The surface that the binder covered on its target, cingulin from Enterococcus (possibly a single domain of it), was a long helical face of leucines and aromatic rings, bordered by charged side chains. The binder was a 64-residue miniprotein with two helices. All structures and outcomes here were predicted by computation, and none was measured in an assay.

Target: MDKNNYDQERARYNRLILENENKSDSLKQEQRKVEEHLYQLKEDLQRGYRTLTMLNEEEKSTENQKIHQNQQQEDEQEYFFRRQIQGLEEAFTESYSSAKKVLEKETEELYRKRGDIPWD

Starting binder: LKEIIRRFLEVKKKVFGEQKKKYKKKLKNDGDGKPGGKDAKKYLAWIDRNEELADYLEKIIDKE

Structure prediction before any mutation:
């Protein structure tokens, strides 16, 4: 392989390294965005179920027995959704951690391969 | 992860779909001039906003 081919091969690895660095930056940004959206969804869901509690209390003066059944069902629904959002948070954290480790390993390998290319 | 998100959104759409039916009926019966109708209208608006927040998760499914 002549000198011109070595320079071209080196440039290819430089491009691949830059692409992985850009992917890593994008993963960090996406993770922060996902975490914020899940936080807002969880907070908004809690506010919604407080509104349902107020609706049940408003009807309290007329149908106490049905109000207690509705409130219990709504509490169970809120708990279910909160648990699901927590599960999503954990699954996303694991997914981003795994993707980050893959990119780190790829970048290390790219640096190693670039370093193996002869000079002249 | 896509399957977890799809199941979550599917269950959420079913649950809040039934809630929308229930409180649209309550709003029709009570009207928005009564306290019960005003609170039902507030809750229906909340469901719509909560669905908008969850739309981000649908974008993640399409991307992955």
């Amino acid at each position: 392989m002549d000198k011109n081919n070595y320079d071209q091969e080196r440039a290819r690895y430089n491009r691949l390294i830059l692409e992985n660095e850009n992917k890593s930056d994008s993963l960090k940004q996406e993770q922060r965005k996902v975490e914020e959206h899940l936080y807002q969804l969880k907070e908004d869901l809690q506010r919604g179920y407080r509104t349902l509690t107020m609706l049940n209390e408003e009807e309290k003066s007329t149908e106490n027995q049905k109000i207690h059944q509705n409130q219990q069902q709504e509490d169970e629904q809120e708990y279910f959704f909160r648990r699901q959002i927590q599960g999503l948070e954990e699954a996303f954290t694991e997914s981003y951690s795994s993707a980050k480790k893959v990119l780190e390993k790829e970048t290390e390998e790219l640096y190693r391969k670039r370093g193996d290319i002869p000079w002249d | 992860l896509k399957e977890i998100i799809r199941r979550f959104l599917e269950v959420k759409k079913k649950v809040f779909g039934e809630q929308k039916k229930k409180y649209k009926k309550k709003l029709k019966n009570d009207g928005d001039g009564k306290p019960g109708g005003k609170d039902a209208k507030k809750y229906l608006a909340w469901i719509d906003r909560n669905e908008e927040l969850a739309d981000y998760l649908e974008k993640i499914i399409d991307k992955e």

Each round altered only the binder and was compared with the best version so far, the working design.

## Round 1: Leu1 and Tyr56

Leu1→Tyr changed the binder's first residue, which lay against target Ala91 and Phe92. Tyr56→Gln replaced a second-helix ring resting on target Lys33, Val34 and His37. The variant was predicted to bind more weakly and was dropped. It could not be placed reliably on the target, so crowding by the new tyrosine and loss of the old ring both remained possible causes.

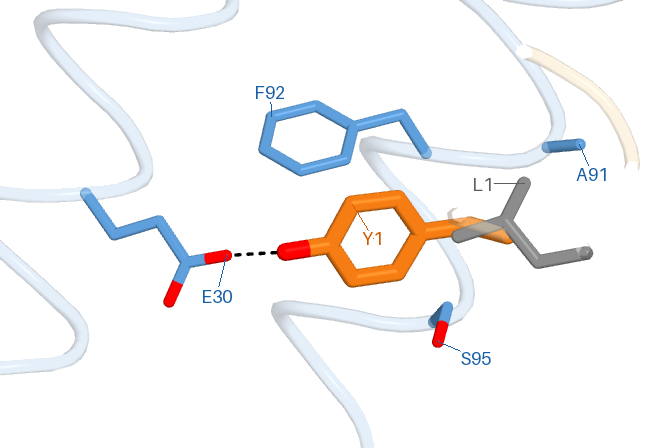
Leu1→Tyr near target Ala91 and Phe92, with the old side chain gray, the new one orange and target residues blue. Dashes in these pictures mark polar contacts in a single prediction; the text follows the consensus of the predictions, so the two can differ.

## Round 2: Gly36, Lys42 and Asn50

Gly36→Ile, Lys42→Ser and Asn50→Met all fell in the second helix. The glycine's backbone hydrogen-bonded to target Glu58, the lysine grazed target Thr51, and the asparagine hydrogen-bonded to target Asp44. Predicted binding was worse, and the starting design stayed. With no dependable model of the complex, contacts could not explain why.

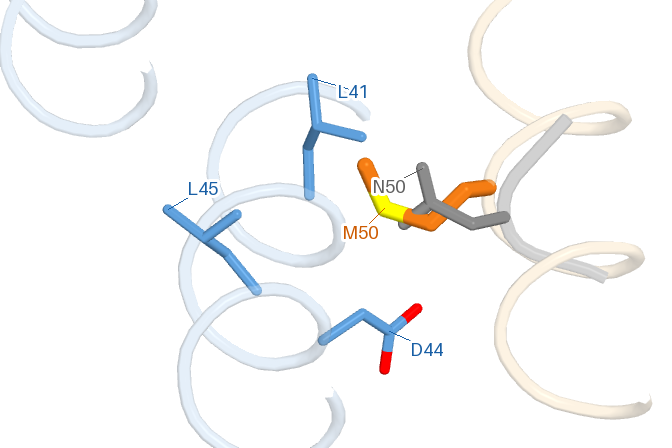
Asn50→Met beside target Leu41, Asp44 and Leu45.

## Round 3: Leu57 and Ile60

Leu57→Gln and Ile60→Leu altered neighbouring turns late in the second helix. Both old residues touched target Phe92, and Leu57 also met target Leu38. This pair was predicted to bind far more weakly and was discarded. Its placement was uncertain, but a polar amide would plausibly suit this oily patch poorly.

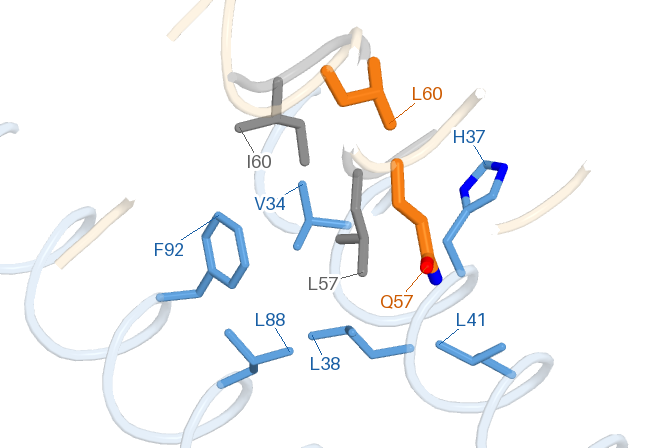
Leu57→Gln and Ile60→Leu, laid onto the earlier pose, near target Leu38 and Phe92.

## Round 4: Ile5, Trp46 and Leu53

Ile5→Trp enlarged a first-helix residue touching target Phe92. In the second helix, Trp46→Asp removed a ring that covered target Asp44, Leu45 and Gly48 and hydrogen-bonded to Asp44, while Leu53→Ile reshaped a contact with target Leu41 and Asp44. The result was predicted to bind more tightly and became the working design.

Trp5 lay on target Leu88, and Ile53 on target His37, Gln40 and Leu41. Asp46 formed a salt bridge with target Arg47 and a hydrogen bond to the backbone of target Gly48. Charge pairing and new packing may together have outweighed the lost ring and binder Asn50's lost hydrogen bond.

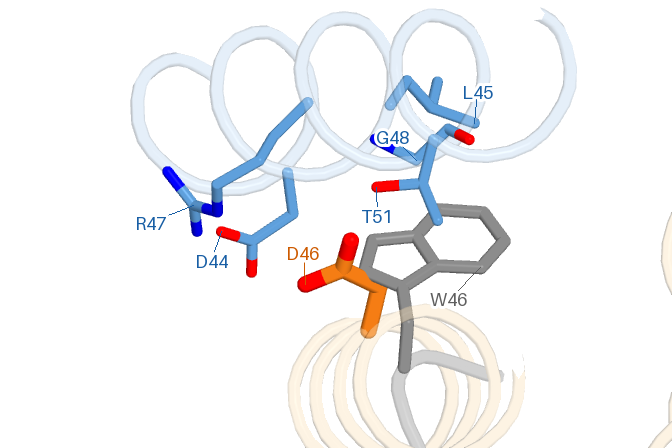
Trp46→Asp among target Asp44, Arg47 and Gly48.

## Round 5: Leu1, Val11 and Pro35

Leu1→Ser shortened the residue on target Ala91 and Phe92, and Val11→Phe enlarged a first-helix contact with target Phe80 and Phe81. Pro35→Lys, at the start of the second helix, replaced a residue that only brushed target Glu58. Binding was predicted to be weaker, so none was kept.

Phe11 additionally reached target Gln77, and Lys35 paired with target Glu58, but Ser1 hardly touched anything. Losing nonpolar cover at the tip may have cost more than those additions returned.

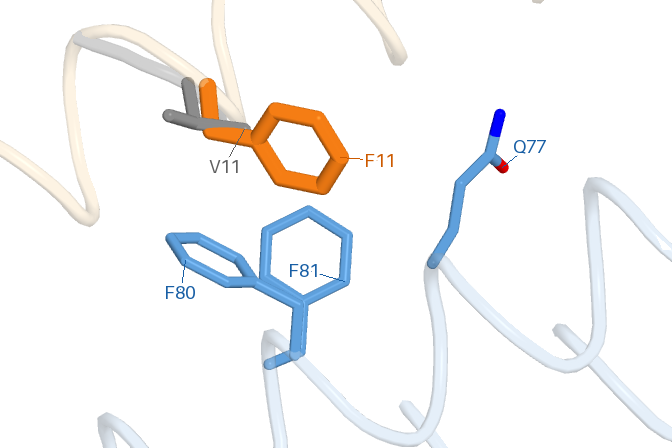
Val11→Phe against target Gln77, Phe80 and Phe81.

## Round 6: Asn50 and Ala54

Asn50→Gln lengthened a second-helix residue then resting on target Leu41, and Ala54→Val enlarged one with no lasting target contact. Predicted binding was about the same, and the working design stood. Gln50 hydrogen-bonded to target Asp44, while Val54 stayed clear. Such a bond may gain little because it replaces bonds to water.

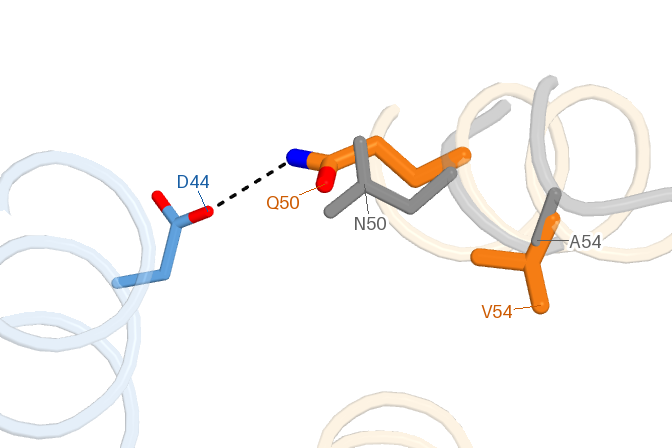
Asn50→Gln and Ala54→Val with target Asp44, the old binder laid onto the new pose.

## Round 7: Glu18 and Glu64

Glu18→Asp in the first helix and Glu64→Met at the C-terminus replaced residues that had no stable hold on the target. The variant was predicted to bind better, and both changes were carried forward.

Asp18 remained out of contact, whereas Met64 settled on target Phe92, Ser95 and Tyr96. A flexible nonpolar chain suits aromatic rings, making methionine the likelier contributor, although it was not tested alone. Binder Gly36 lost its backbone hydrogen bond.

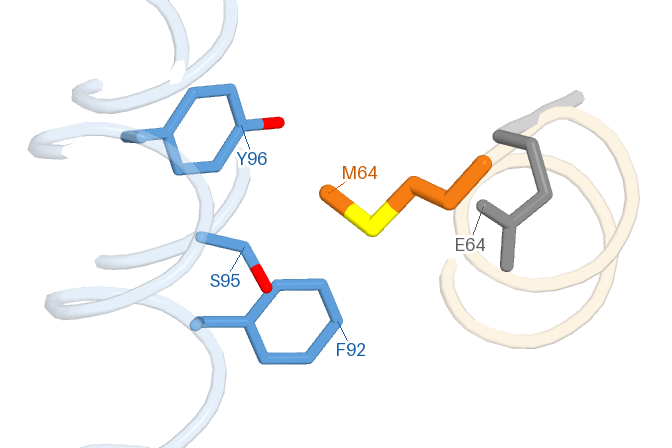
Glu64→Met beside target Phe92, Ser95 and Tyr96.

## Round 8: Val15 and Tyr23

In the first helix, Val15→Leu enlarged a contact with target Gln77, and Tyr23→Asp replaced a ring lying on target Leu52 and Leu55. The prediction was for much weaker binding, and the pair was set aside.

Leu15 reached target Tyr49 and Phe81, but Asp23 made no lasting contact, and binder Lys26 lost target Leu55. A short, charged side chain probably left the leucines poorly covered.

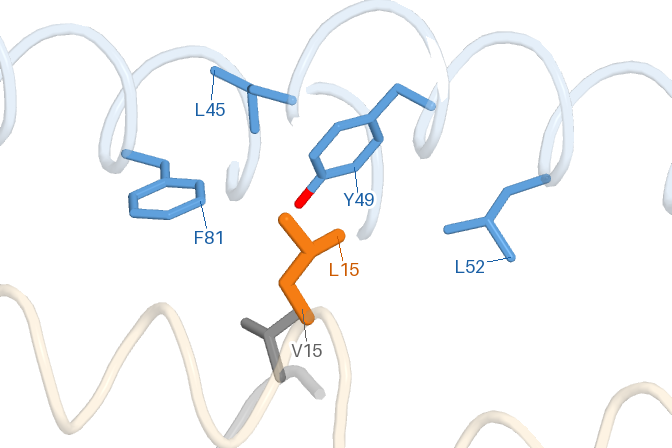
Val15→Leu near target Tyr49 and Phe81, the old binder laid onto the new pose.

## Round 9: Trp5, Phe16 and Leu57

Trp5→His and Phe16→Thr shrank first-helix residues that touched target Leu88 and target Leu45 and Phe81, respectively. Leu57→Pro replaced the contact with target His37 and Leu38. Predicted to bind far worse, this variant was not retained. No trustworthy pose emerged, though every change reduced nonpolar bulk and proline tends to break helices.

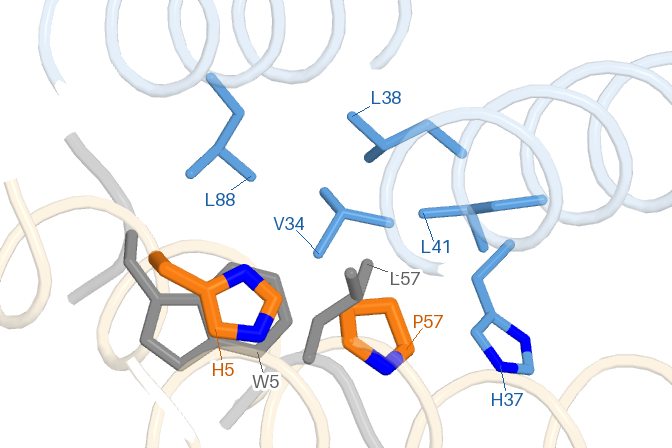
Leu57→Pro and Trp5→His near target His37, Leu38 and Leu88.

## Round 10: Phe8 and Pro35

Phe8→Leu removed a first-helix ring nestled among target Leu41, Phe81, Gln84 and Ile85. Pro35→Leu changed the residue skimming target Glu58. The variant was predicted to bind more weakly, leaving the working design in place.

The binder shifted, bringing Leu8 onto target Leu88 and Phe92 and pulling binder Val11 off target Phe80. Leu35 still only skimmed the glutamate. The larger ring had probably helped seat the helix.

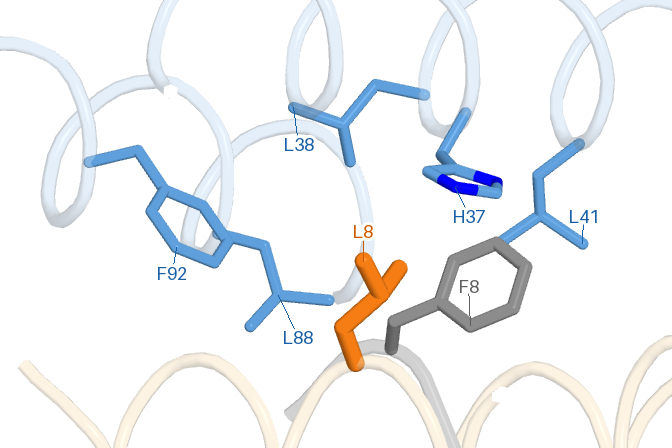
Phe8→Leu near target Leu41, Leu88 and Phe92, the old binder laid onto the new pose.

## Round 11: Pro35 and Asp39

Pro35→Arg altered the same glancing contact with target Glu58. One turn along, Asp39→Leu replaced an acid that touched target Leu55 and sat close to the like charge of Glu58. Tighter binding was predicted, and this became the working design.

Arg35 formed a salt bridge with target Glu58, and Leu39 covered target Thr51, Met54 and Leu55. Binder Phe8 also gained target Leu88. Relief of repulsion and better nonpolar packing were both plausible reasons.

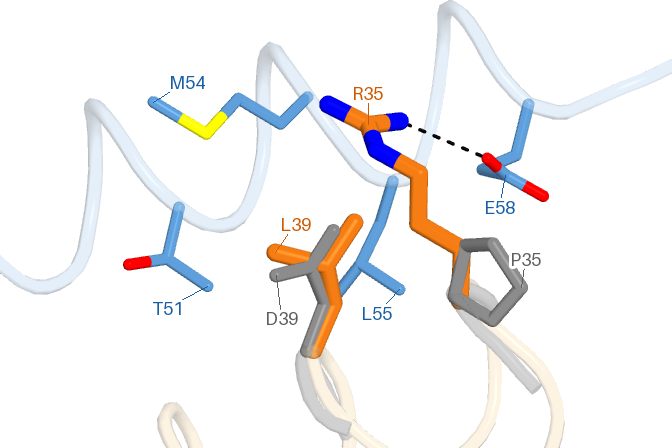
Asp39→Leu and Pro35→Arg with target Thr51, Met54, Leu55 and Glu58.

## Round 12: Arg7 and Arg35

Arg7→Lys changed a first-helix residue at the edge of target Phe80, and Arg35→Val removed the partner of target Glu58. Predicted binding was essentially unchanged, and neither was adopted. Lys7 leaned on the phenylalanine, while Val35 scarcely reached the glutamate. The salt bridge therefore seemed dispensable, unless Lys7 made up for it.

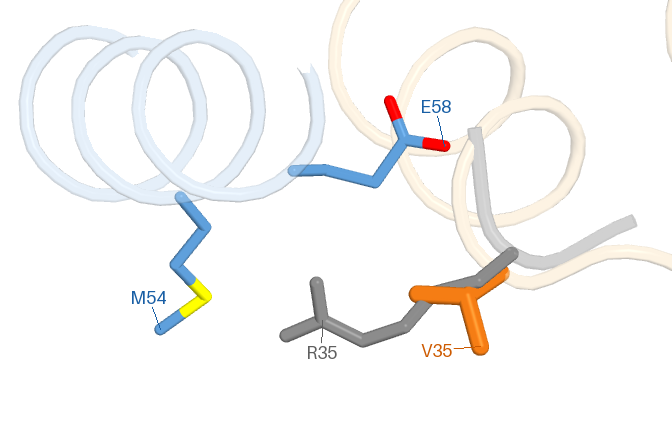
Arg35→Val near target Met54 and Glu58.

## Round 13: Tyr56 and Leu57

Tyr56→Ala stripped the ring from target Lys33, Val34 and His37. Leu57→Phe enlarged the neighbour that met target His37, Leu38 and Phe92. The design was predicted to bind much more weakly and was abandoned.

The binder took a different pose, with neither new residue engaging the target. A gap at one position and excess bulk at the next may have spoiled the fit.

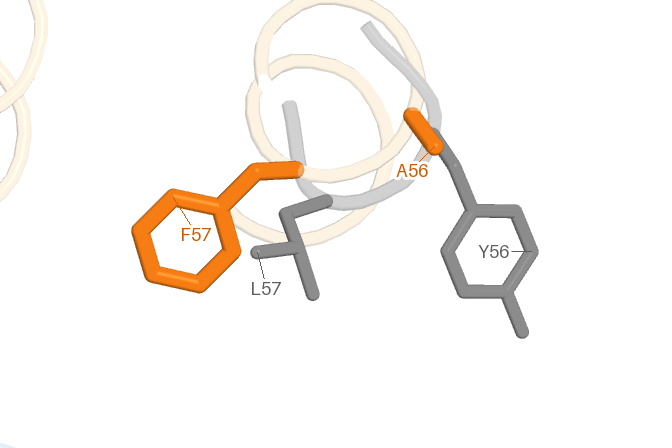
Leu57→Phe and Tyr56→Ala, the old binder laid onto the new pose, with no target residue near enough to draw.

## Round 14: Lys12, Asp46 and Leu57

Lys12→Tyr changed a first-helix contact with target Phe81, and Asp46→Gly removed a side chain resting on target Gly48. Leu57→Thr shortened the residue on target His37, Leu38 and Phe92. These were predicted to bind worse together and were not kept.

Tyr12 stayed on target Phe81, Gly46 lost contact, and Thr57 retained only target Phe92. Thinner packing was a likely cause, perhaps compounded by glycine loosening the helix.

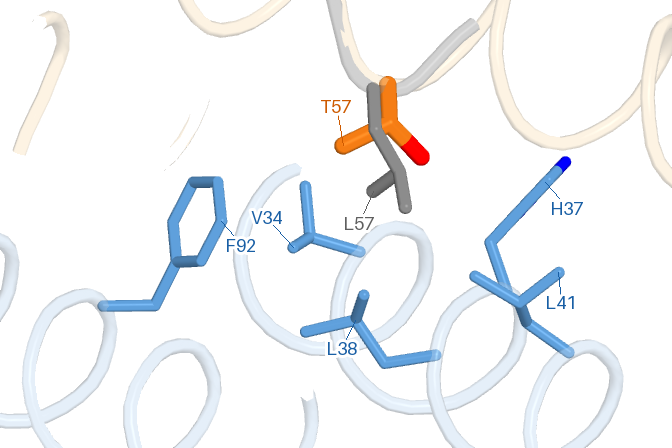
Leu57→Thr among target His37, Leu38 and Phe92.

## Round 15: Tyr23 and Arg35

Tyr23→Lys replaced the ring on target Leu52 and Leu55, and Arg35→Ser removed the salt bridge to target Glu58. The variant was predicted to bind about as well, so the working design remained.

Ser35 made only a faint contact. Lys23 kept target Leu55, and binder Gln19 picked up target Leu52. Lysine's long hydrocarbon stem could apparently stand in for part of the ring, as aspartate could not.

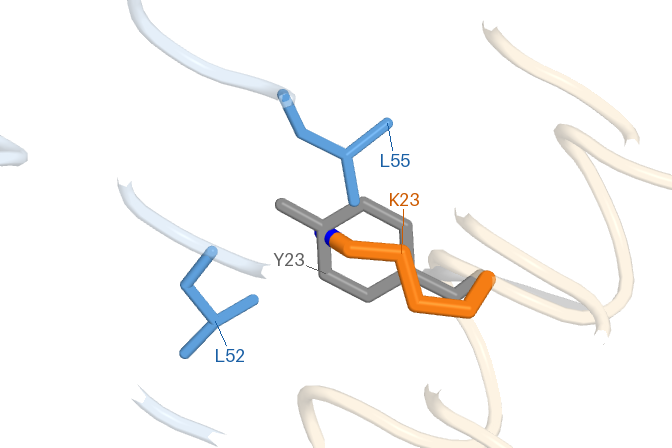
Tyr23→Lys beside target Leu52 and Leu55.

## Round 16: Arg7, Arg49 and Ile53

Arg7→Leu changed the residue brushing target Phe80. In the second helix, Arg49→Tyr replaced a residue paired with target Asp44 but close to target Arg47, and Ile53→Phe enlarged the contact with target His37, Gln40 and Leu41. Predicted binding was far weaker, and the changes were discarded.

The pose moved, leaving Leu7 just touching target Leu88, Tyr49 unengaged and Phe53 on target His37 alone. Binder Ile4 and Trp5 slid off target Leu88. An oversized ring at 53, the lost salt bridge, or both may have been responsible.

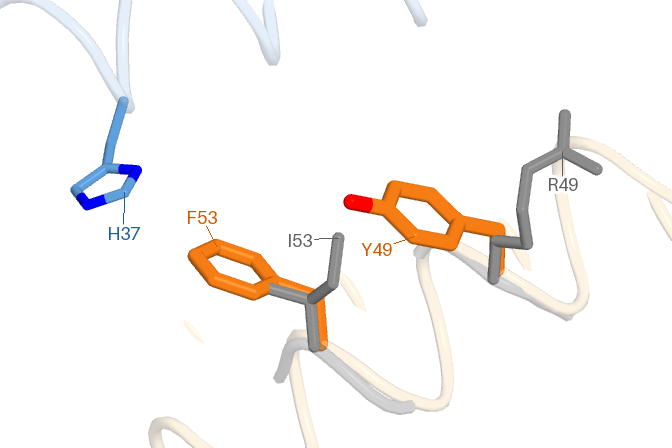
Ile53→Phe and Arg49→Tyr with target His37, the old binder laid onto the new pose.

## Round 17: Ile4, Lys34 and Arg35

Ile4→Tyr enlarged a first-helix contact with target Leu88, Lys34→Ser altered a loop residue clear of the target, and Arg35→Pro removed the pairing with target Glu58. Little difference in binding was predicted, and none was taken forward. Tyr4 spread over target Gly87 and Leu88, while Ser34 and Pro35 made no lasting contact. Again the salt bridge appeared to matter little.

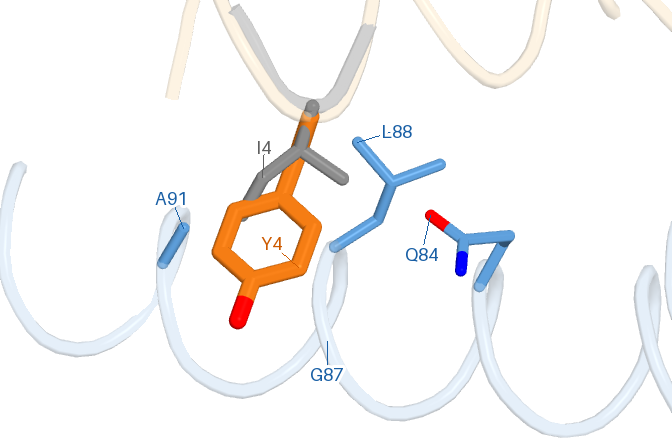
Ile4→Tyr over target Gly87 and Leu88.

## Round 18: Lys12, Gly36 and Asn50

Lys12→Met changed the residue on target Phe81. Gly36→Thr and Asn50→Met replaced residues that only grazed the target, the first at Leu55 and Glu58, the second at Leu41, Asp44 and Leu45. The variant was predicted to bind more tightly and became the working design.

Met12 kept target Phe81, Thr36 rested on target Glu58, and Met50 packed against target Leu41, Asp44 and Leu45. Binder Gln19 gained a hydrogen bond to target Gln77. Fuller packing probably helped, but Met50 had also appeared in the weaker variant of round 2, so any benefit may have depended on the surrounding sequence.

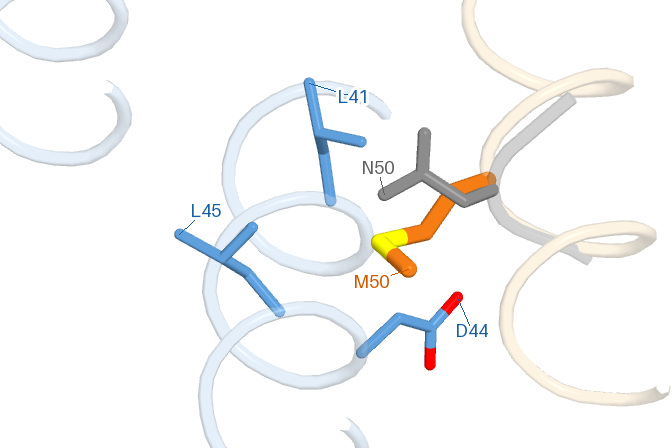
Asn50→Met against target Leu41, Asp44 and Leu45.

## The final design and its target

The round 18 design was the best overall, predicted to bind far more tightly than the start, with a confidently modelled interface. It combined the changes from rounds 4, 7, 11 and 18.

Final binder: LKEIWRRFLEVMKKVFGDQKKKYKKKLKNDGDGKRTGKLAKKYLADIDRMEEIADYLEKIIDKM

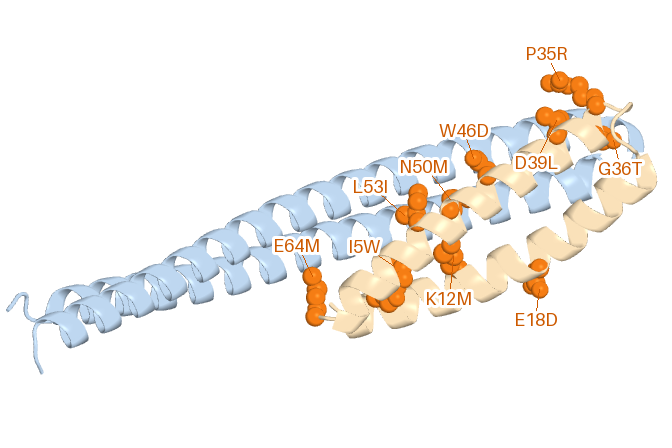
The final complex, with the target pale blue, the binder pale orange and side chains that differ from the start as orange spheres.

Because changes always came in groups, preferences at single positions were inferences. The predictions favored continuous nonpolar cover along both helices. In the first, binder Phe8 sat among target Phe81, Gln84, Ile85 and Leu88, supported by nonpolar residues at 1, 4, 5, 11, 12, 15 and 16. Binder position 23 accepted a ring or a long chain over target Leu55.

In the second helix, the predictions favored binder Leu39 on target Met54 and Leu55, Met50 and Ile53 around target Leu41, Tyr56 on target Val34 and His37, and Leu57 and the terminal Met64 on target Phe92. Every variant that replaced Leu57 or Tyr56 was predicted to bind worse. Among charged residues, binder Asp46 suited target Arg47, whereas the salt bridge from position 35 seemed optional.

The predictions argued against short polar or acidic side chains over the target's nonpolar patches, an acid at binder position 39 beside target Glu58, glycine or proline in mid-helix, and bulky rings at binder positions 53 and 57.